The target was a nuclease homologue from Bosea lathyri: MVRLDGVEGPGASDVCLDETGAKWACGLQARAALHNLLAGSTLYCKPRQSLGPDQYTSRCVLGSVGGSNWTDRDLAFLLVELGWARPTGTMIERLAPYARAAQQGKLGLWRGDWSIAPPARVN

The starting binder was a nanobody, numbered here sequentially along its chain: QVQLVETGGGLVQPGGSLRLSCTASGFSFSLYSSTWYRQAPGKQRELVAVILLLTGITNYTDSVRGRFTISRDNTKNMVYLQMNSLKPEDTAVYYCNVDGNDSWGQGTQVTVSS

In silico complex, binder last:
């Protein structure tokens, strides 16, 4: 699994809270949303930033068979606009318009204002 | 290569209206989320409006909410910004863009003064 540069999202096993405080399997649903975005597309990734030994962030784009670079859709932007990721670090300014729109629309994790439940052990 | 062309700017009185248009070569707006930004002299470029590709959700900076409307016409491959109730504070060069694109067009000047 590659780690996208400039965004963060739930881990596959994460559980979130909705607007009423009820739990939902946001990690699994985010994974399902990613699978839907990849359907019929080829994912091309390029390493961008080292996070430590053998760990890197990447920029990934989705292309179609025969597509040009300009028809390739940036995966981080797509996940942010659907509410499955939010911007971090140097990408905050660039992605903020898409994140704010997704937040206004209560999409993905924004249905509970990005509330990821802590693991059973708090510390 | 993406080329973005903004048109429709001009001089208008306070309270007036303008419709800006964005055209592009080398891609279709139906494939991307789109934005409008503006830059006043001596200030940083700031977001004005966004329309998301997958959901069609729009959002606006607070100072223009209720006055400006972003829209998209896929049959004409155009994105618009309808600006109503214009104020002198709206004076700026306006730019459109799409997600993932780092290049800017020349923009279109909007000047609101009596």
């Amino acid at each position: 699994m590659v780690r996208l540069d400039g965004v963060e999202g739930p881990g596959a096993s994460d559980v979130c809270l909705d607007e009423t405080g009820a739990k939902w399997a946001c990690g699994l649903q985010a994974r399902a949303a990613l699978h839907n975005l990849l359907a019929g597309s080829t994912l091309y990734c390029k390493p961008r930033q080292s996070l430590g030994p053998d760990q890197y962030t990447s920029r990934c784009v989705l292309g179609s068979v025969g597509g040009s670079n300009w028809t390739d859709r940036d995966l981080a932007f797509l996940l942010v606009e659907l509410g499955w990721a939010r911007p971090t670090g140097t990408m905050i300014e660039r992605l903020a318009p898409y994140a704010r729109a997704a937040q206004q629309g209560k999409l993905g994790l924004w249905r509970g204002d990005w509330s990821i439940a802590p693991p059973a052990r708090v510390n | 290569q993406v080329q973005l062309v903004e048109t429709g700017g001009g001089l208008v009185q306070p309270g007036g209206s303008l419709r800006l248009s964005c055209t592009a070569s080398g891609f279709s707006f139906s494939l991307y989320s789109s934005t409008w930004y503006r830059q006043a002299p001596g200030k940083q470029r700031e977001l004005v409006a966004v329309i998301l590709l997958l959901t069609g959700i729009t959002n606006y900076t607070d100072s223009v909410r209720g006055r400006f409307t972003i829209s998209r016409d896929n049959t004409k491959n155009m994105v618009y910004l309808q600006m109503n109730s214009l104020k002198p504070e709206d004076t700026a060069v306006y730019y459109c863009n799409v997600d993932g694109n780092d290049s800017w067009g020349q923009g279109t000047q909007v000047t609101v003064s009596s």

All structures and binding outcomes below were predicted by computation, and none came from an assay.

The first design, L52V+N59L, changed two residues in the binder's CDR2. Leu52 had rested against the target's Glu81, Tyr98 and Ala101, and Asn59 against Ala101. Swapped into the starting binder, the pair was predicted to impair binding. No reliable pose emerged. The shorter valine may have underfilled the space held by leucine, although either mutation could have been responsible.

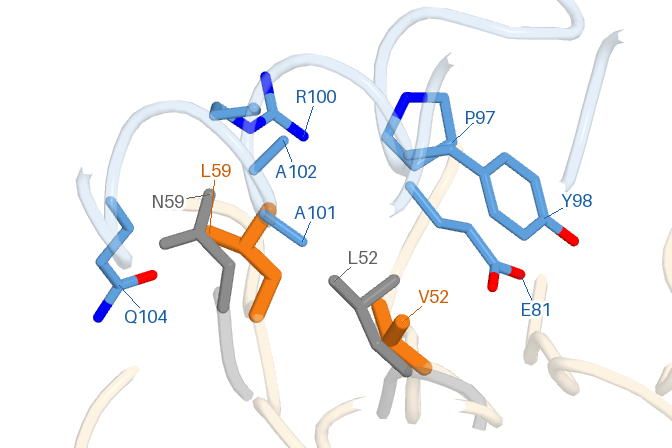
L52V+N59L near target Glu81, Tyr98 and Ala101, with old side chains gray, new ones orange and target residues blue. These views use one predicted model apiece and draw its polar contacts as dashes; a bond that most other predictions lack is treated as absent in the text.

In Y32T+L54Y, the outgoing Tyr32 of CDR1 had packed on target Trp70 and hydrogen-bonded to the backbone of Trp70 and Thr71, while Leu54 of CDR2 had touched target Leu82. The pair was predicted to be roughly binding-neutral. Thr32 made no lasting contact, but Tyr54 reached target Leu37, Leu78 and Leu82 and hydrogen-bonded to Arg73 and the Glu81 backbone. Gains and losses perhaps cancelled, and the starting binder was kept.

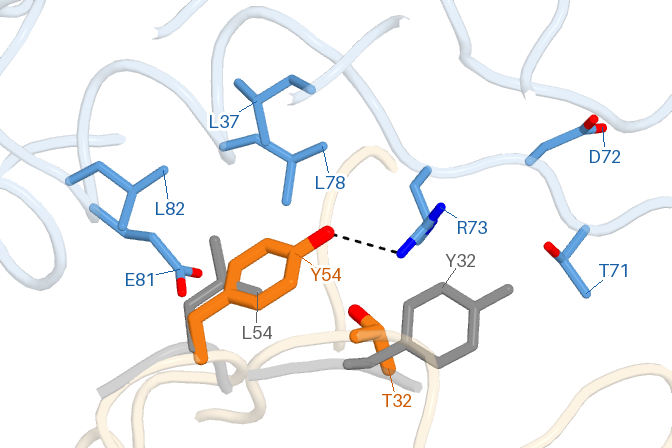
Y32T+L54Y near target Leu37, Arg73, Leu78 and Leu82.

Y32F+G100Y removed the hydroxyl from that same tyrosine and added a side chain in CDR3, where Gly100 had only grazed target Phe77 and Arg94. In the prediction, engagement with the target likely intensified, making this the best design so far. Phe32 gave up the hydrogen bonds but stayed on Trp70, and Tyr100 packed against Phe77 and Arg94. A ring covering previously unused surface was a plausible source of the gain.

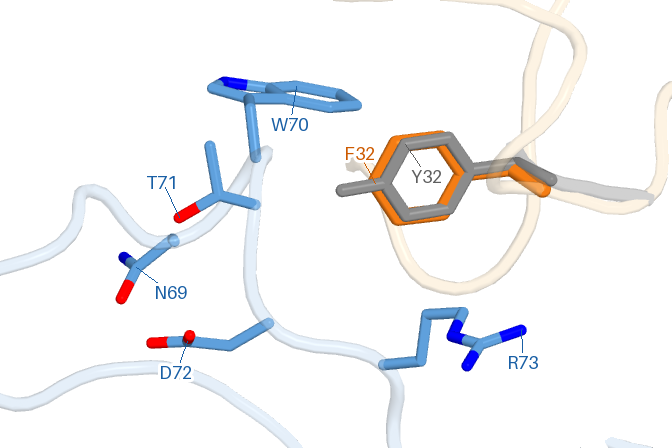
Y32F near target Trp70 and Thr71.

L52N+Y100W put a polar residue in place of Leu52, which lay against target Glu81, Tyr98 and Ala101, and enlarged the ring that sat on Phe77 and Arg94. The predicted effect on affinity was severely detrimental. The binder could not be placed with confidence. An amide may have suited the largely nonpolar surroundings of Leu52 poorly, or tryptophan may have been too bulky.

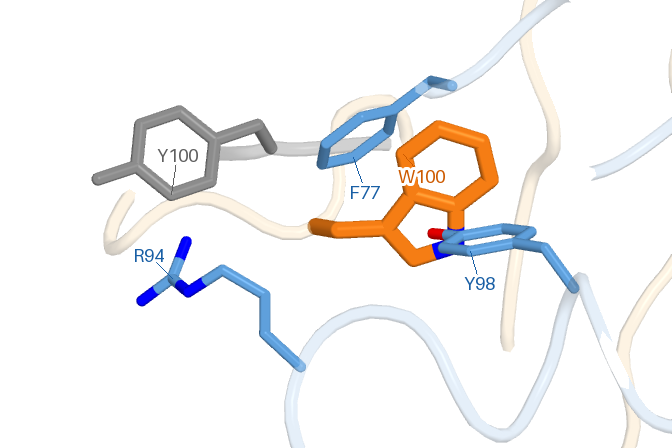
Y100W, overlaid on the earlier design's pose, near target Phe77, Arg94 and Tyr98.

L52F+Y100F replaced the same two residues, with the same contacts, by phenylalanine. Predicted affinity stood far below that of the best design so far. Again there was no dependable pose. All three designs that had altered Leu52 shared this result, suggesting a site particular about both size and polarity, though none had changed it alone.

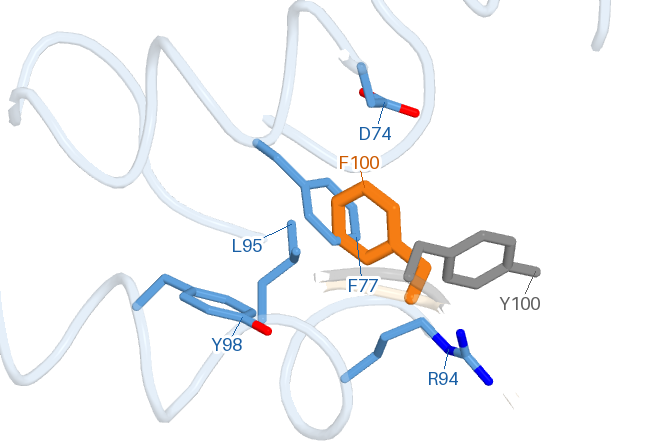
Y100F, overlaid on the earlier design's pose, near target Asp74, Phe77 and Arg94.

I57V+D99P trimmed Ile57 of CDR2, which touched target Gly105 and Leu107, and replaced Asp99 of CDR3, which lay on Phe77 and hydrogen-bonded to Tyr98 through a backbone contact. Swapped into the best design so far, the pair greatly boosted predicted binding and was carried forward. Val57 retained Leu107, Pro99 packed on both aromatic rings, and the binder's Leu31, Ser33 and Leu52 gained contacts. Proline may have stiffened the loop while removing a charge from an aromatic patch, but valine's share was unknown.

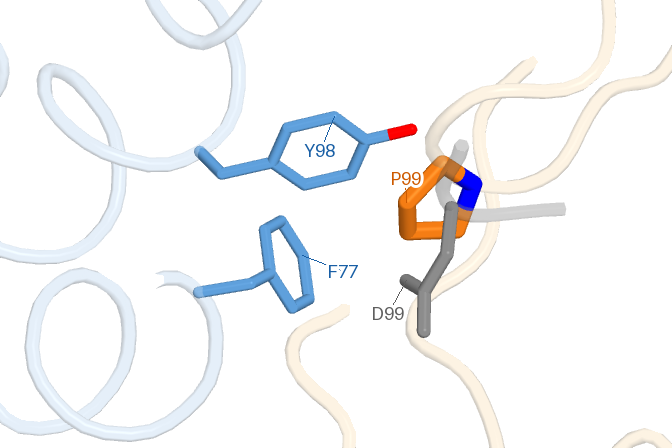
D99P near target Phe77 and Tyr98.

S33D+P99T changed two residues that packed on target Phe77 and Tyr98, with Ser33 of CDR1 also hydrogen-bonding to Glu81. The pair was a large predicted loss for binding. No credible pose was found. Aspartate would have set a negative charge beside Glu81, a likely source of repulsion, and losing proline may have added to the cost.

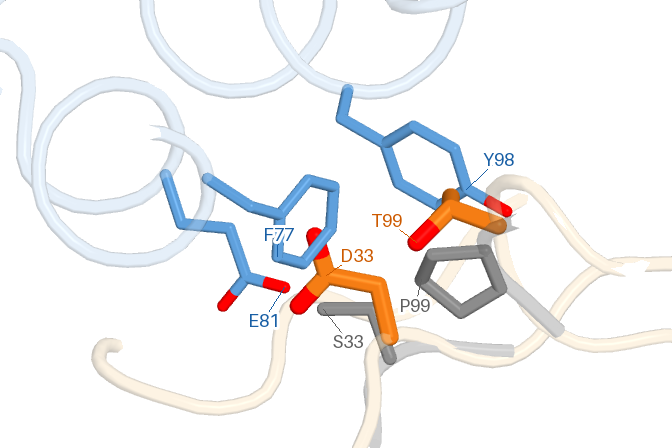
S33D+P99T, overlaid on the earlier design's pose, near target Phe77, Glu81 and Tyr98.

L31R+D102Y replaced Leu31 of CDR1, which touched target Thr71 and Arg73, and Asp102 of CDR3, which formed a salt bridge with Arg94. Modelled engagement with the target likely remained steady, and the pair was not adopted. Arg31 packed on Arg73 despite their like charges, and Tyr102 hydrogen-bonded to Arg94. The salt bridge therefore seemed replaceable by another polar contact.

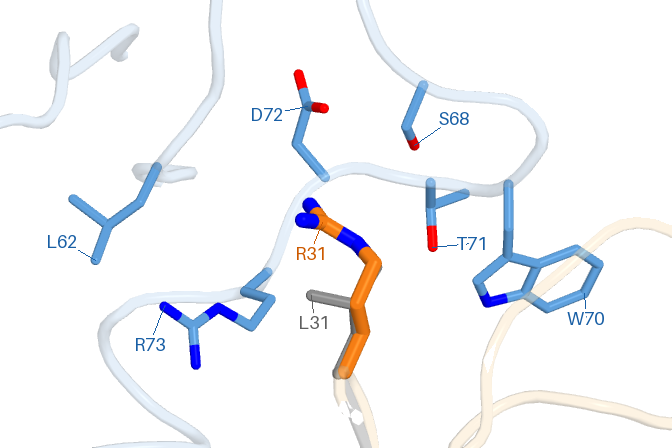
L31R near target Thr71 and Arg73.

In N59Q+Y100T, the binder's Asn59 had touched target Ala101 and Gln104. Tyr100 by then lay against Asp74, Met91 and Leu95, with a backbone hydrogen bond to Arg94. The expected effect on affinity was detrimental. Gln59 kept the same partners, whereas Thr100 shifted to target Trp70 and Phe77. Losing the broad ring was the likelier explanation.

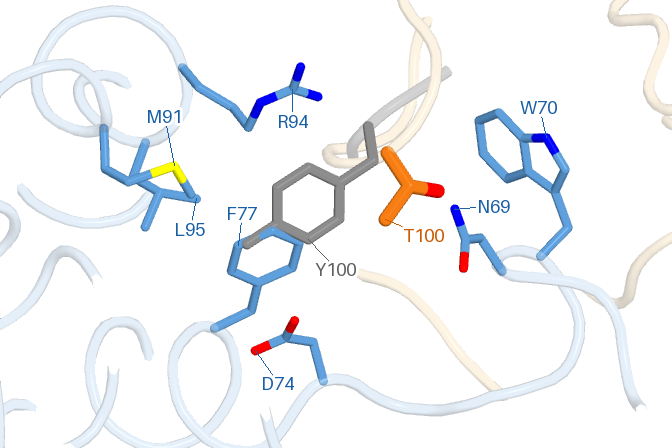
Y100T near target Trp70, Asp74, Phe77 and Arg94.

F27I+P99W took the ring of CDR1's Phe27 off target Trp70 and enlarged the residue that sat on Phe77 and Tyr98. Computed affinity stood far below that of the best design so far. Ile27 had no stable partner. Trp99 touched both rings and target Asp74, but the binder's Val98 lost Trp70 and its Tyr100 lost Leu95. The bulky indole may have displaced its neighbours in the loop.

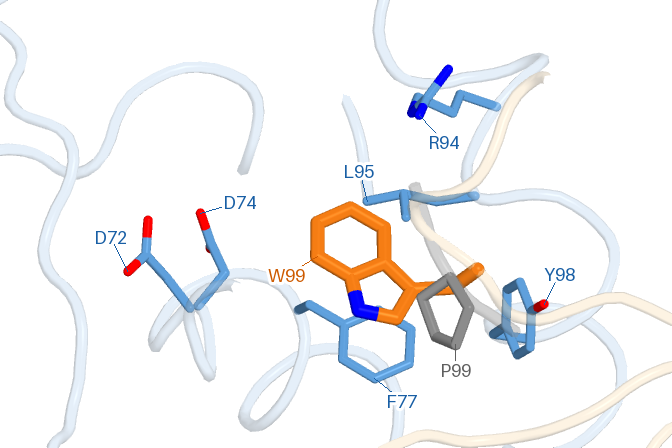
P99W near target Asp74, Phe77 and Tyr98.

T55S+P99N shortened Thr55 of CDR2, which touched target Leu107, and put an amide where proline met Phe77 and Tyr98. The pair did not appreciably alter predicted binding and was set aside. Ser55 still reached Leu107, while Asn99 packed on Tyr98 and hydrogen-bonded to it and to Glu81. A compact, neutral residue could apparently stand in for proline, perhaps helped by those bonds or by Ser55.

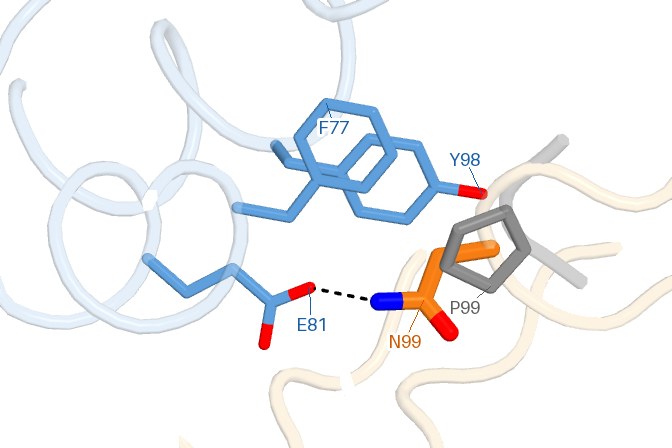
P99N near target Phe77, Glu81 and Tyr98.

P99M+N101D again replaced the proline on target Phe77 and Tyr98, together with CDR3's Asn101, which only brushed Trp70. The pair was predicted to be a major loss for binding. Met99 kept both aromatic partners and Asp101 merely skimmed target Arg94, while the binder's Ser33 lost Phe77 and its Tyr100 lost Leu95. These modest shifts did not explain so large a drop.

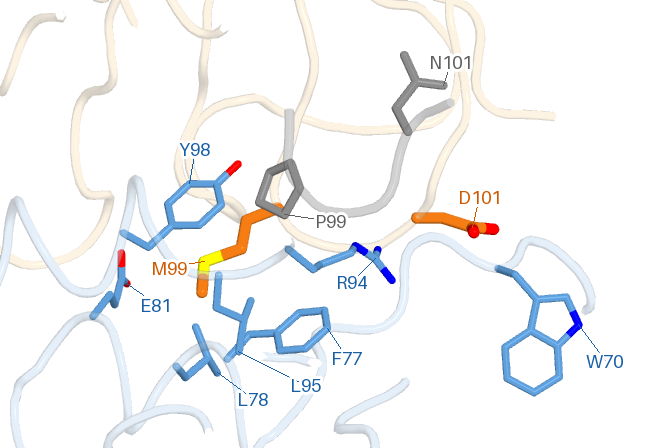
P99M+N101D near target Trp70, Phe77, Arg94 and Tyr98.

N101L+D102N changed the binder's asparagine at the edge of target Trp70 and the aspartate paired with Arg94. Predicted engagement with the target likely faded sharply. Leu101 packed on Trp70, but Asn102 scarcely reached Arg94, and the binder's Ser33, Thr35 and Leu52 each lost a contact. Unlike tyrosine earlier, asparagine offered no substitute for the salt bridge, and leucine may also have shifted the binder's fit.

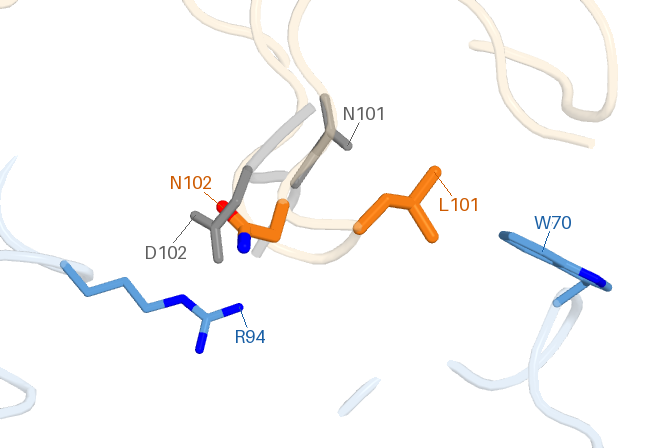
N101L+D102N near target Trp70 and Arg94.

P99D+Y100L restored aspartate where proline met target Phe77 and Tyr98, and removed the tyrosine lying against Asp74, Met91 and Leu95. The modelled effect on affinity was detrimental. Asp99 formed a salt bridge with target Arg73, and Leu100 packed on Phe77, Arg94 and Leu95. These contacts apparently did not compensate for the loss of the two rings.

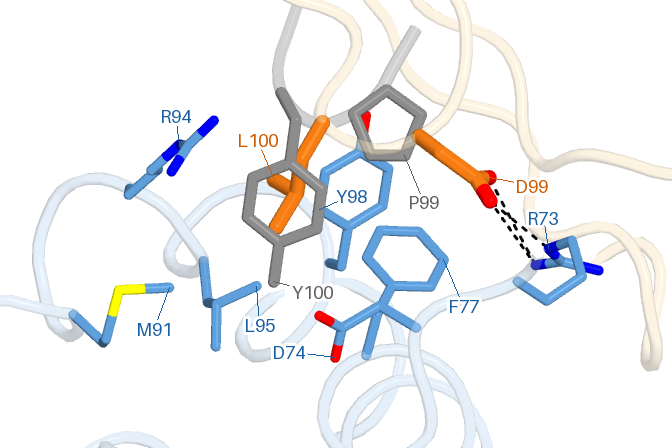
P99D+Y100L near target Arg73, Phe77, Arg94 and Leu95.

F27M+F32L replaced both CDR1 phenylalanines that packed on target Trp70. Predicted affinity stood about level with that of the best design so far, which was retained. Neither new side chain held a consistent contact. The two rings thus seemed dispensable, pointing to Trp99 as the likelier cause of the earlier drop with F27I+P99W.

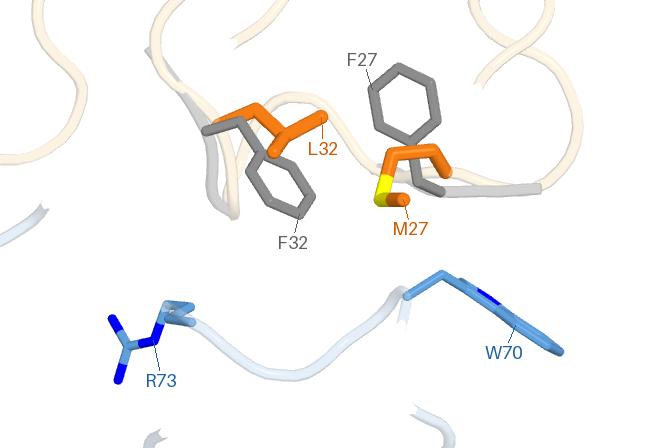
F27M+F32L near target Trp70 and Arg73.

T55S+N101S placed serines where the binder's Thr55 touched target Leu107 and its Asn101 brushed Trp70. Swapped into the best design so far, the pair boosted predicted binding and was kept. Both serines made only glancing contacts, but the binder's Thr35 gained target Pro97, Pro99 gained a backbone hydrogen bond to Arg94, and Tyr100 hydrogen-bonded to Arg59 while losing Leu95 and its bond to Arg94. Smaller side chains may have let the loops settle differently.

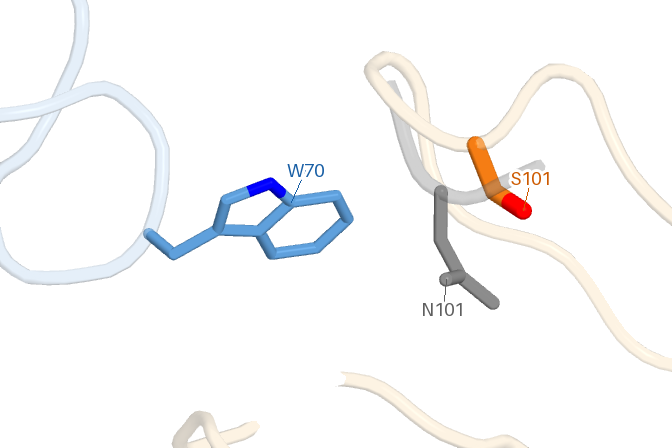
N101S near target Trp70.

That design was the best overall. It carried Y32F+T55S+I57V+D99P+G100Y+N101S and was predicted to bind far better than the starting nanobody, with a confidently modelled interface.

Its sequence was: QVQLVETGGGLVQPGGSLRLSCTASGFSFSLFSSTWYRQAPGKQRELVAVILLLSGVTNYTDSVRGRFTISRDNTKNMVYLQMNSLKPEDTAVYYCNVPYSDSWGQGTQVTVSS

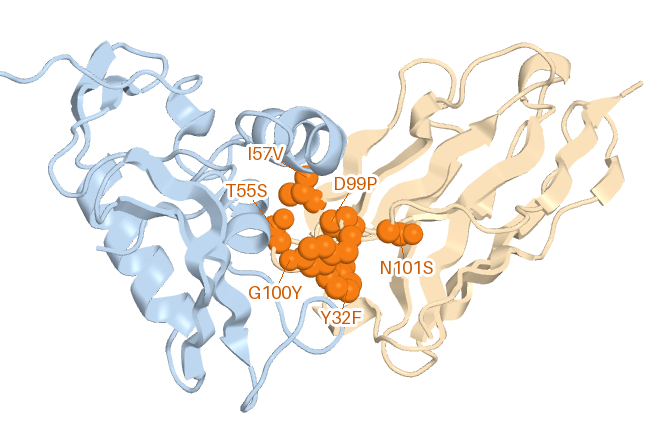
The final complex, with the target pale blue, the binder pale orange and side chains that differ from the start as orange spheres.

The predictions favored a binder that covered the target's helical surface around Phe77, Glu81, Tyr98 and Ala101. On the binder, this meant leucine at 52, a small hydrogen-bonding serine at 33 facing Glu81, and a compact, neutral residue at 99, with proline the best supported and asparagine tolerated. They also favored tyrosine at 100, which ended up among target Arg59, Asn69, Trp70, Asp74 and Phe77, a partner for Arg94 at 102, and small side chains at 55, 57 and 101. Binder positions 27, 31, 32 and 54 appeared more forgiving.

The predictions argued against replacing the binder's Leu52 or Tyr100, placing an acid at 33, putting long or bulky residues at 99, and leaving target Arg94 without a polar partner at 102. Because every mutation was tested in a pair, each of these preferences remained an inference.